Designing a minibinder for PecS, mutant by mutant

The target is the HTH-type transcriptional regulator PecS from Alteromonadales.

Target sequence: MPDLNTKPMALIARLQQTTKEINGELCTSFEHYKLTDASFDVLATLLRAGPPHSLSPSELLEQMHITSGTMTTRIDKLEKKALVKRKTKKHDKRSVSVALTKKGLKLIDEVILEHVKTQEKIVSVFDQEEQFIFNALLEKYLAHSVNKKK

Starting binder sequence: MTAEERIILHLKGFGISEAEAISIVRGASSEEDLYRRMEKAFRERKYGAGTFLAAVRVVKRML

Predicted starting complex, target first:
């Protein structure tokens, strides 16, 4: 009888379920600030860009690794909350940038701190040695994937 | 452990090689240049902005 190794399917299934649970916990923390994952990602991407925290919609799509579609709706919602503002360029009013407002900057800075705390809470089921081992195993896989693409 | 050594170890936790982490930390001309170099390394590895910003918060505590 051929030996099928079924342990890999269980490992992959558990990893996939773990990722789903963690993402759900992160989403729940953003809801406290009335942000979706997508809204958080827009604000975080603008913050990462550095002062003046401003990017075009195409630059946002590119850096967020998503296709277009709902980006206009996402920006509209954030602008309605006064968290971002649209700016037009002086000689090309069809060229639009999106920038964090002072309110948006304050909010995302606050949410980043809570995001860090949520991550600490999520992994607290593992002690420090277990976290180190787990991280090392993940990095081993990810380093292989990066080398494969090069 | 010095602040630089802690930051290097922190960066290696994201899969950045020791040589690249040393280059980022010891090659940076300013704190702002450090974050620019970190951003490049994190974007190359497809890490999201939230992950990068959290990592920067940790680095700021080490400085």
């Amino acid at each position: 009888m051929p030996d099928l190794n079924t342990k890999p399917m269980a490992l992959i299934a558990r990893l996939q379920q773990t990722t789903k649970e963690i993402n759900g916990e992160l989403c729940t923390s953003f809801e406290h600030y009335k942000l979706t994952d997508a809204s958080f990602d827009v604000l975080a991407t603008l913050l990462r860009a550095g002062p003046p925290h401003s990017l075009s919609p195409s630059e946002l799509l590119e850096q967020m690794h998503i296709t277009s579609g709902t980006m206009t709706t996402r920006i509209d919602k954030l602008e309605k909350k006064a968290l971002v503002k649209r700016k037009t360029k002086k000689h090309d009013k069809r060229s639009v940038s999106v920038a964090l407002t002072k309110k948006g900057l304050k909010l995302i800075d606050e949410v980043i701190l809570e995001h860090v705390k949520t991550q600490e809470k999520i992994v607290s089921v593992f002690d420090q040695e277990e976290q180190f081992i787990f991280n090392a195993l993940l990095e081993k896989y990810l380093a292989h994937s990066v080398n494969k693409k090069k | 452990m010095t602040a630089e050594e802690r930051i290097i170890l922190h960066l290696k936790g994201f899969g950045i090689s020791e040589a690249e982490a040393i280059s980022i930390v010891r090659g940076a001309s300013s704190e702002e240049d450090l974050y620019r170099r970190m951003e490049k390394a994190f974007r190359e590895r497809k890490y999201g902005a939230g992950t990068f910003l959290a990592a920067v918060r940790v680095v700021k505590r080490m400085l």

All structures and binding effects described here are computed predictions, and none has been measured.

Q: Binder Tyr47 sits in a loop and only grazes target Arg48. What does Y47R do?

A: The predicted effect is strongly negative, and the mutant has no reliable position on the target. A positive charge near Arg48 may be repelled, or the aromatic ring may be needed to support the loop.

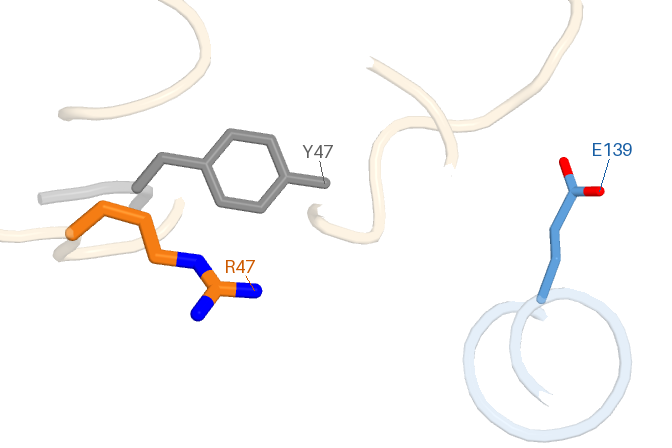
Y47R with target Glu139; in the close-ups, the old side chain is gray, the new one orange and target residues blue. Here and below, any dashes link polar atoms that lie close in one sampled model; the text goes by what most predictions agree on, which may be fewer bonds.

Q: Binder Gly13, in helix 1, hydrogen-bonds through its backbone to target Asn135. How does G13Q fare?

A: Its predicted effect is neutral, so the working design keeps glycine. Gln13 makes the same bond, which presumably needs no particular side chain.

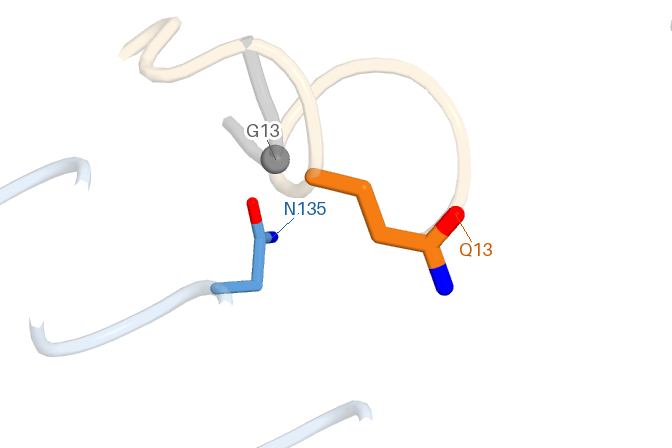
G13Q with target Asn135.

Q: Binder Ala49, in helix 4, nestles against target Ala44, Thr45 and Arg48. What happens with A49E?

A: This change has a large negative predicted effect. No convincing complex emerges. Although glutamate could in principle pair with arginine, it is probably too big for this snug spot and costly to bury.

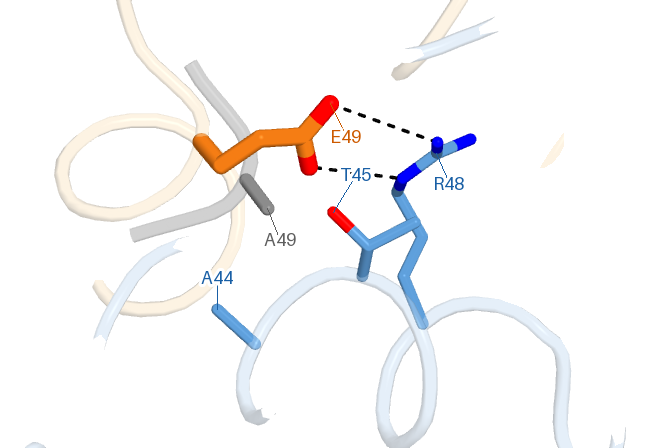
A49E with target Ala44, Thr45 and Arg48.

Q: Next along the helix, binder Gly50 lightly contacts target Phe40, Ala44 and His115. What about G50Y?

A: The predicted effect is negative, and the binder's placement becomes uncertain. Glycine likely lets helix 4 approach the target more closely than a tyrosine ring allows.

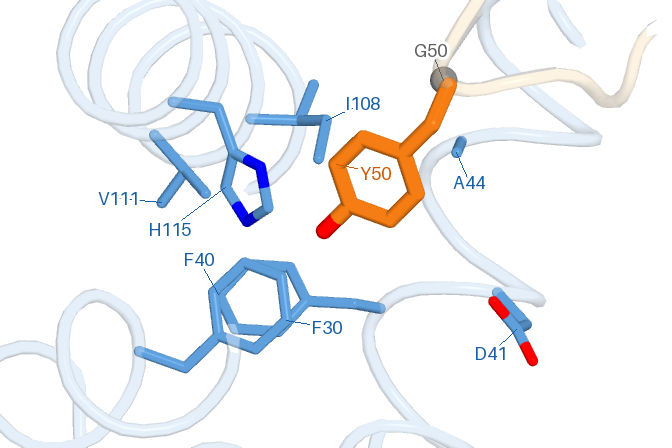
G50Y with target residues including Phe40, Ala44 and His115.

Q: The backbone of binder Gly15, a loop residue, hydrogen-bonds to target Glu139. What does G15L bring?

A: It brings a negative predicted effect, with no dependable binding arrangement. The loop may need a backbone shape that glycine adopts more easily than leucine.

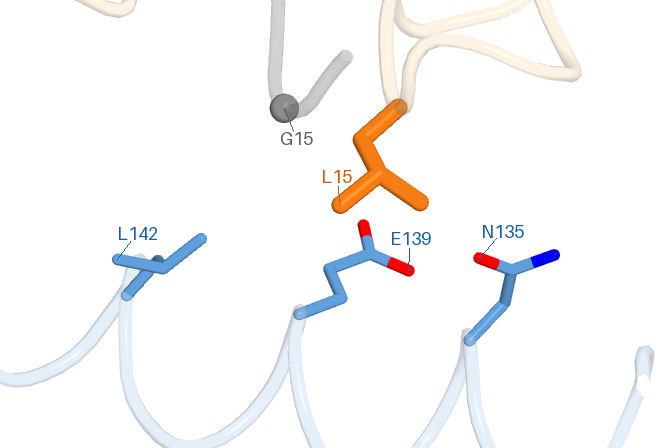
G15L with target Asn135, Glu139 and Leu142.

Q: Binder Ala54, in helix 4, just reaches target Ile112, Val116 and Gln119. How does A54V turn out?

A: The effect is predicted to be strongly negative. The mutant cannot be placed with confidence, perhaps because branched valine crowds the target or suits the helix less well.

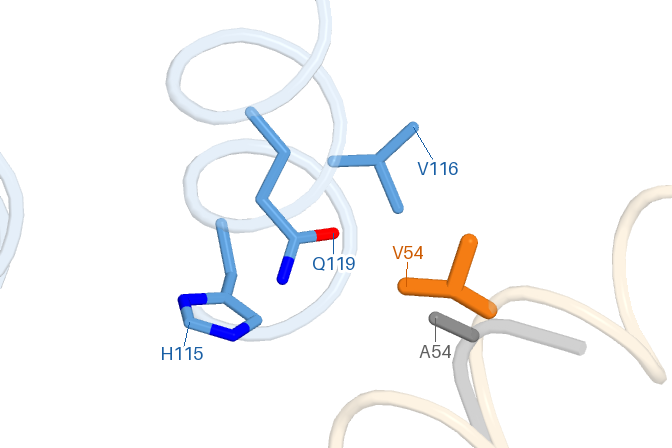
A54V with target His115, Val116 and Gln119.

Q: What if the same binder alanine, with its faint contacts to target Ile112, Val116 and Gln119, undergoes A54S?

A: The predicted effect is strongly positive, and A54S enters the working design. Ser54 hydrogen-bonds to target Gln119. Read alongside valine, this suggests a site with little room that rewards a small hydroxyl able to meet the glutamine's amide.

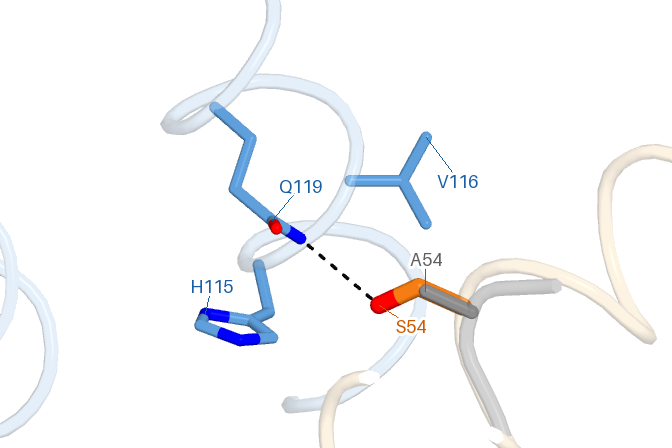
A54S with target His115, Val116 and Gln119.

Q: Binder Phe14, in helix 1, makes no consistent contact with the target. What follows from F14I?

A: A large negative effect is predicted. Ile14 brushes target Asn135, which does not explain the loss. The phenylalanine may help hold the binder's own fold together.

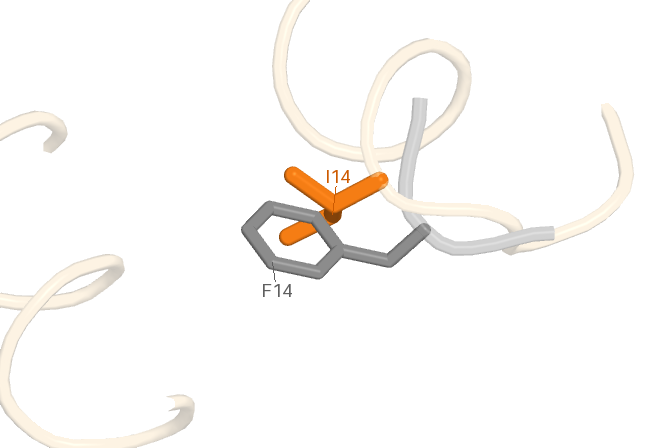
F14I, with the old binder laid onto the new pose.

Q: In helix 4, binder Leu53 rests against target Ala44, Leu47, Arg48 and Ile112. Binder Arg57 forms a salt bridge with target Asp109 and lies along Ile112 and Leu113. What do L53I and R57M do together?

A: Their predicted effect is strongly negative. Ile53 touches the same residues as leucine, and Met57 meets target Ile112, Leu113 and Val116. However, the salt bridge is gone, as is the bond from binder Ser54 to target Gln119. The helix may have shifted, though neither change can be blamed alone.

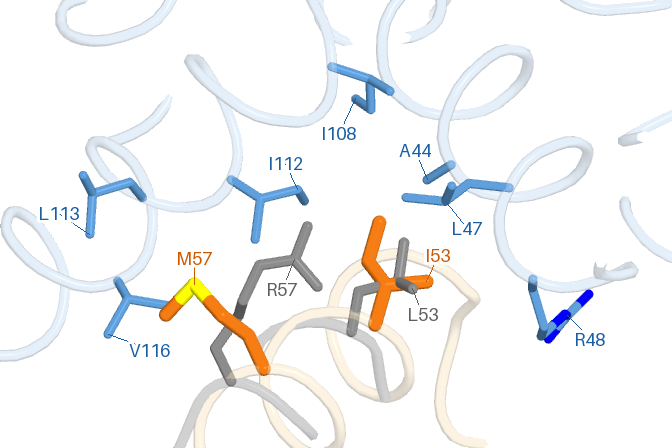
L53I and R57M with target residues including Ala44, Leu47, Ile112, Leu113 and Val116.

Q: In helix 3 of the working design, binder Glu39 leans on target Arg48. Binder Arg43 contacts and hydrogen-bonds to target Gln63, while sitting near the like charge of Arg48. What comes of E39D with R43K?

A: The pair has a positive predicted effect, and both changes are carried forward. Asp39 forms a salt bridge with Arg48, while Lys43 leaves Gln63 and lies against Arg48 despite their shared charge. Elsewhere, the backbone of binder Tyr47 gains a hydrogen bond to Arg48, and binder Arg61 gains a salt bridge with target Glu120. Better charge pairing may be the reason, but the two changes cannot be credited separately.

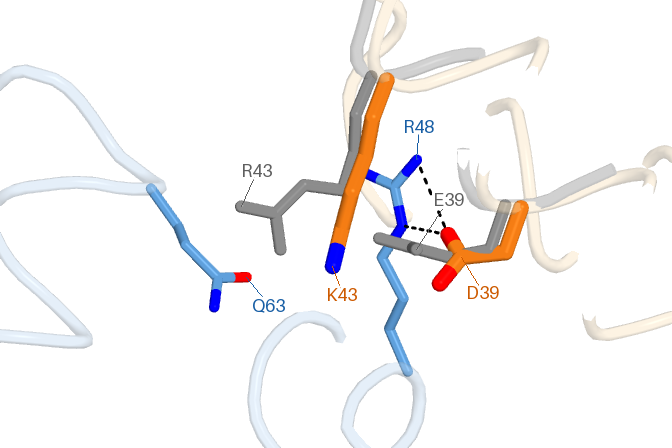
E39D and R43K with target Arg48 and Gln63.

Q: Binder Arg57 now touches target Ile112 and holds target Asp109 through a salt bridge and a hydrogen bond to its backbone. How does R57V fare?

A: The predicted effect is positive, so Val57 joins the working design. It settles against target Leu113 and Val116, and binder Ala49 picks up contact with target Thr45. A compact hydrophobic side chain seems to suit this nonpolar patch well enough to outweigh the lost salt bridge.

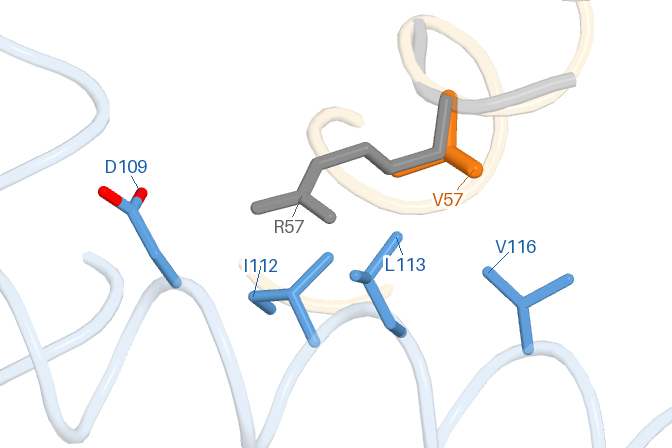
R57V with target Asp109, Ile112, Leu113 and Val116.

Q: The loop's binder Tyr47 now bonds through its backbone to target Arg48. What does Y47Q do?

A: Its predicted effect is strongly negative. Gln47 keeps that bond, so the contacts offer no explanation. Since arginine also fares badly here, the tyrosine ring may be helping to shape the loop.

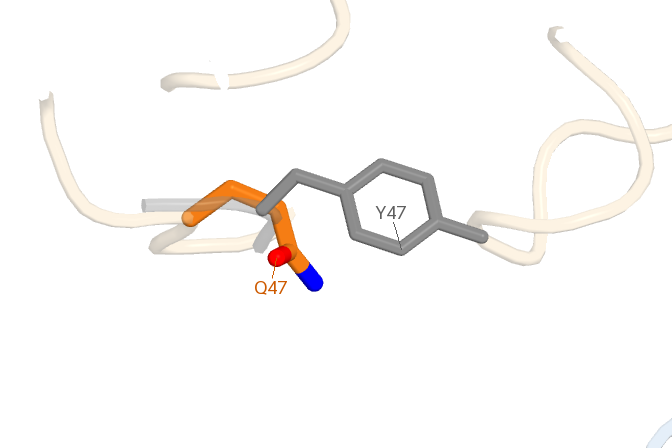
The binder change Y47Q.

Q: In helix 3, binder Phe42 skims target Arg48, and binder Lys43 lies against that same positively charged residue. What happens with F42Q and K43D?

A: Together they have a large negative predicted effect, leaving no trustworthy pose. Aspartate might be expected to attract Arg48, but losing the phenylalanine could loosen the fold, and aspartate itself could weaken the helix. This mutant does not separate those possibilities.

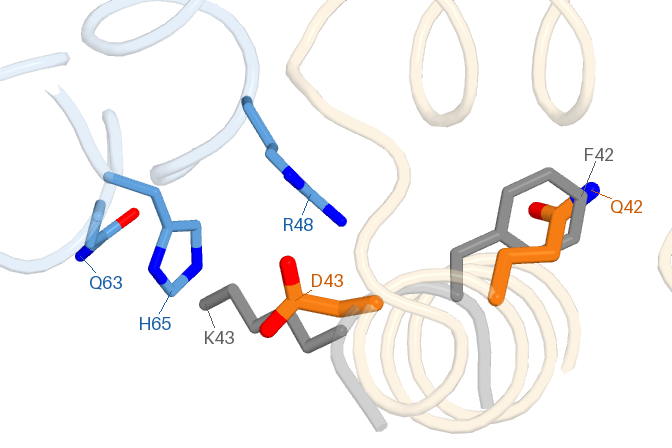
F42Q and K43D, laid onto the earlier design's pose, with target Arg48, Gln63 and His65.

Q: Binder Asp39 forms a salt bridge with target Arg48, and binder Leu53 fits against target Ala44, Leu47 and Ile112. What about D39E with L53F?

A: The effect is predicted to be strongly negative. Glu39 still touches Arg48 but loses the salt bridge, while Phe53 contacts target Leu47, Arg48 and Ile112 and no longer Ala44. Poorer charge pairing, the bulky ring or both could be responsible.

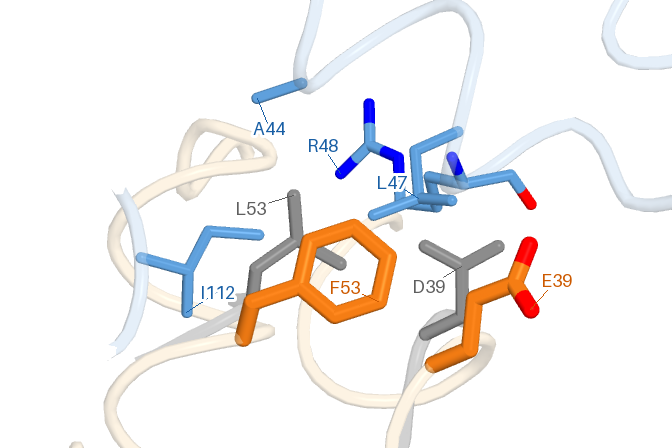
D39E and L53F with target Ala44, Leu47, Arg48 and Ile112.

Q: Binder Lys12, in helix 1, has no lasting contact with the target. How does K12M turn out?

A: The predicted effect is essentially nil, and lysine stays. Met12 finds no regular partner either, so this side chain probably lies outside the interface.

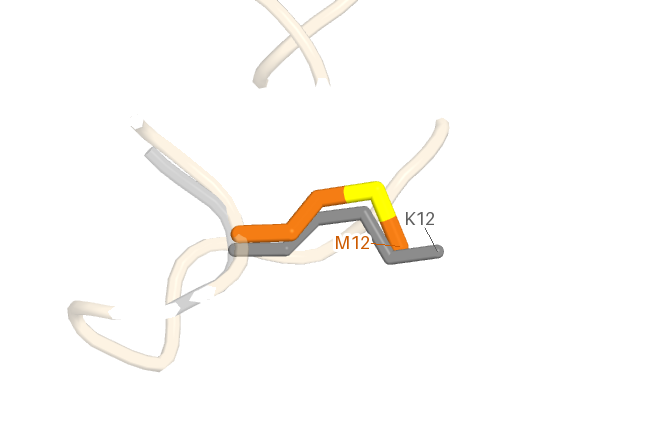
The binder change K12M.

Q: Binder Asp39 rests on target Arg48 and pairs with its charge. What does D39P bring?

A: A strongly negative effect is predicted, with no well-defined complex. Proline cannot form the salt bridge and lacks the backbone NH that helices use for hydrogen bonding, so it may also distort helix 3.

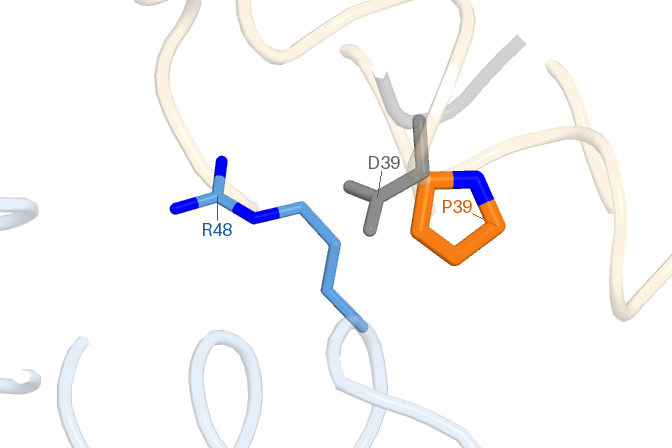
D39P with target Arg48.

Q: Binder Ala49 sits against target Ala44, Thr45 and Arg48, and binder Leu53 against target Ala44, Leu47 and Ile112. What follows from A49D with L53F?

A: The predicted effect is large and negative, and the binder finds no secure placement. Both changes add bulk to a close-fitting surface, and aspartate adds charge too. Crowding would agree with the A49E result, though neither change is isolated here.

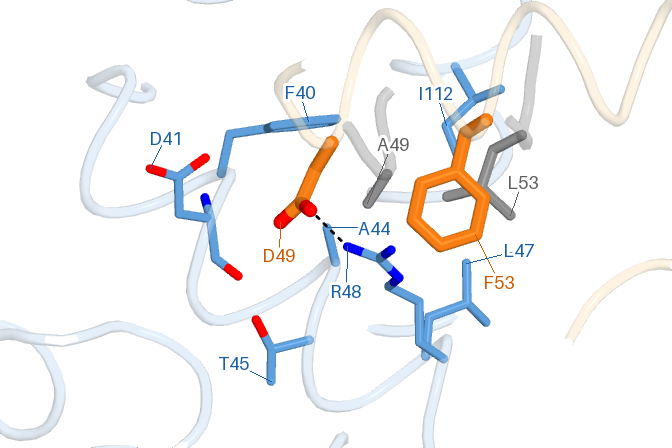
A49D and L53F with target residues including Ala44, Thr45, Leu47, Arg48 and Ile112.

Q: What if binder Leu53, in contact with target Ala44, Leu47 and Ile112, changes on its own, as L53V?

A: This has a strongly negative predicted effect. Val53 touches target Leu47, Arg48 and Ile112 but misses Ala44. Binder Ala49 loses target Arg48, binder Val57 trades target Leu113 for Ile112, and binder Arg61 loses its salt bridge. Binder Lys46 also comes near the like charge of target Lys149. These scattered shifts suggest that leucine's length and shape set how the whole helix sits.

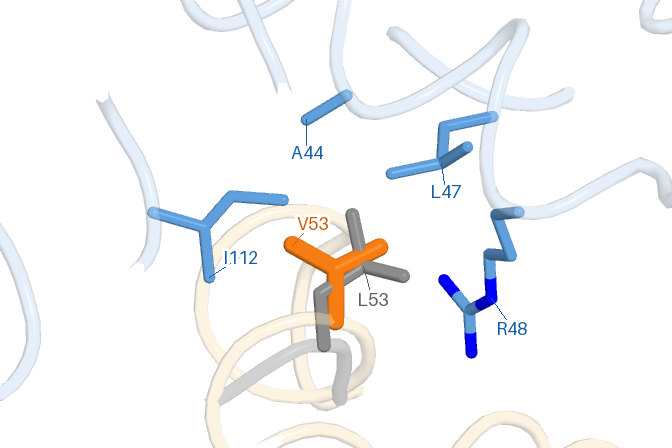
L53V with target Ala44, Leu47, Arg48 and Ile112.

Q: Binder Arg61, in helix 4, forms a salt bridge with target Glu120. What does R61Y do?

A: The predicted effect is negative. Tyr61 holds no stable contact with the target, probably because a neutral ring cannot replace arginine's attraction to glutamate.

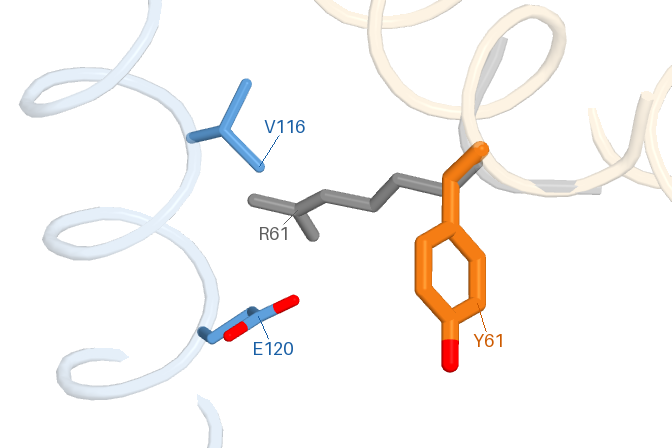
R61Y with target Val116 and Glu120.

The best design overall carries E39D, R43K, A54S and R57V. Their combined predicted effect relative to the start is strongly positive, and the interface is modelled with confidence.

Final binder sequence: MTAEERIILHLKGFGISEAEAISIVRGASSEEDLYRRMDKAFKERKYGAGTFLSAVVVVKRML

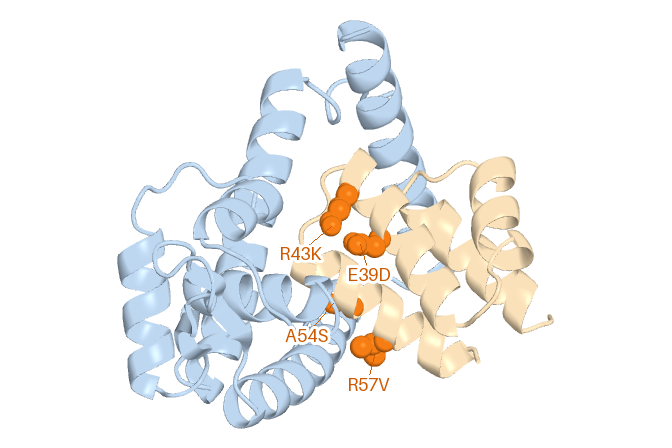
The final complex, with the target pale blue, the binder pale orange and the side chains that differ from the start as orange spheres.

Against PecS, the predictions favor a closely fitting binder helix 4. It does best with a small Ala49 against target Ala44, Thr45 and Arg48, glycine at position 50, and Leu53 on target Ala44, Leu47 and Ile112. Further along, the favored binder residues are a small, polar Ser54 for target Gln119, a compact, hydrophobic Val57 for target Leu113 and Val116, and a positive Arg61 for target Glu120.

Target Arg48 is the other focus. The predictions favor surrounding it with the binder's negative Asp39, adopted together with Lys43, along with Phe52 and the backbone of Tyr47. Binder position 13 adds a backbone bond to target Asn135 and accepts either glycine or glutamine.

On the binder, the predictions argue against acidic residues at 49, added bulk at 15, 50 or 54, proline at 39, and replacing Leu53 or the charge of Arg61. They also favor keeping the aromatic Phe14 and Tyr47, even though those rings make little direct contact with the target.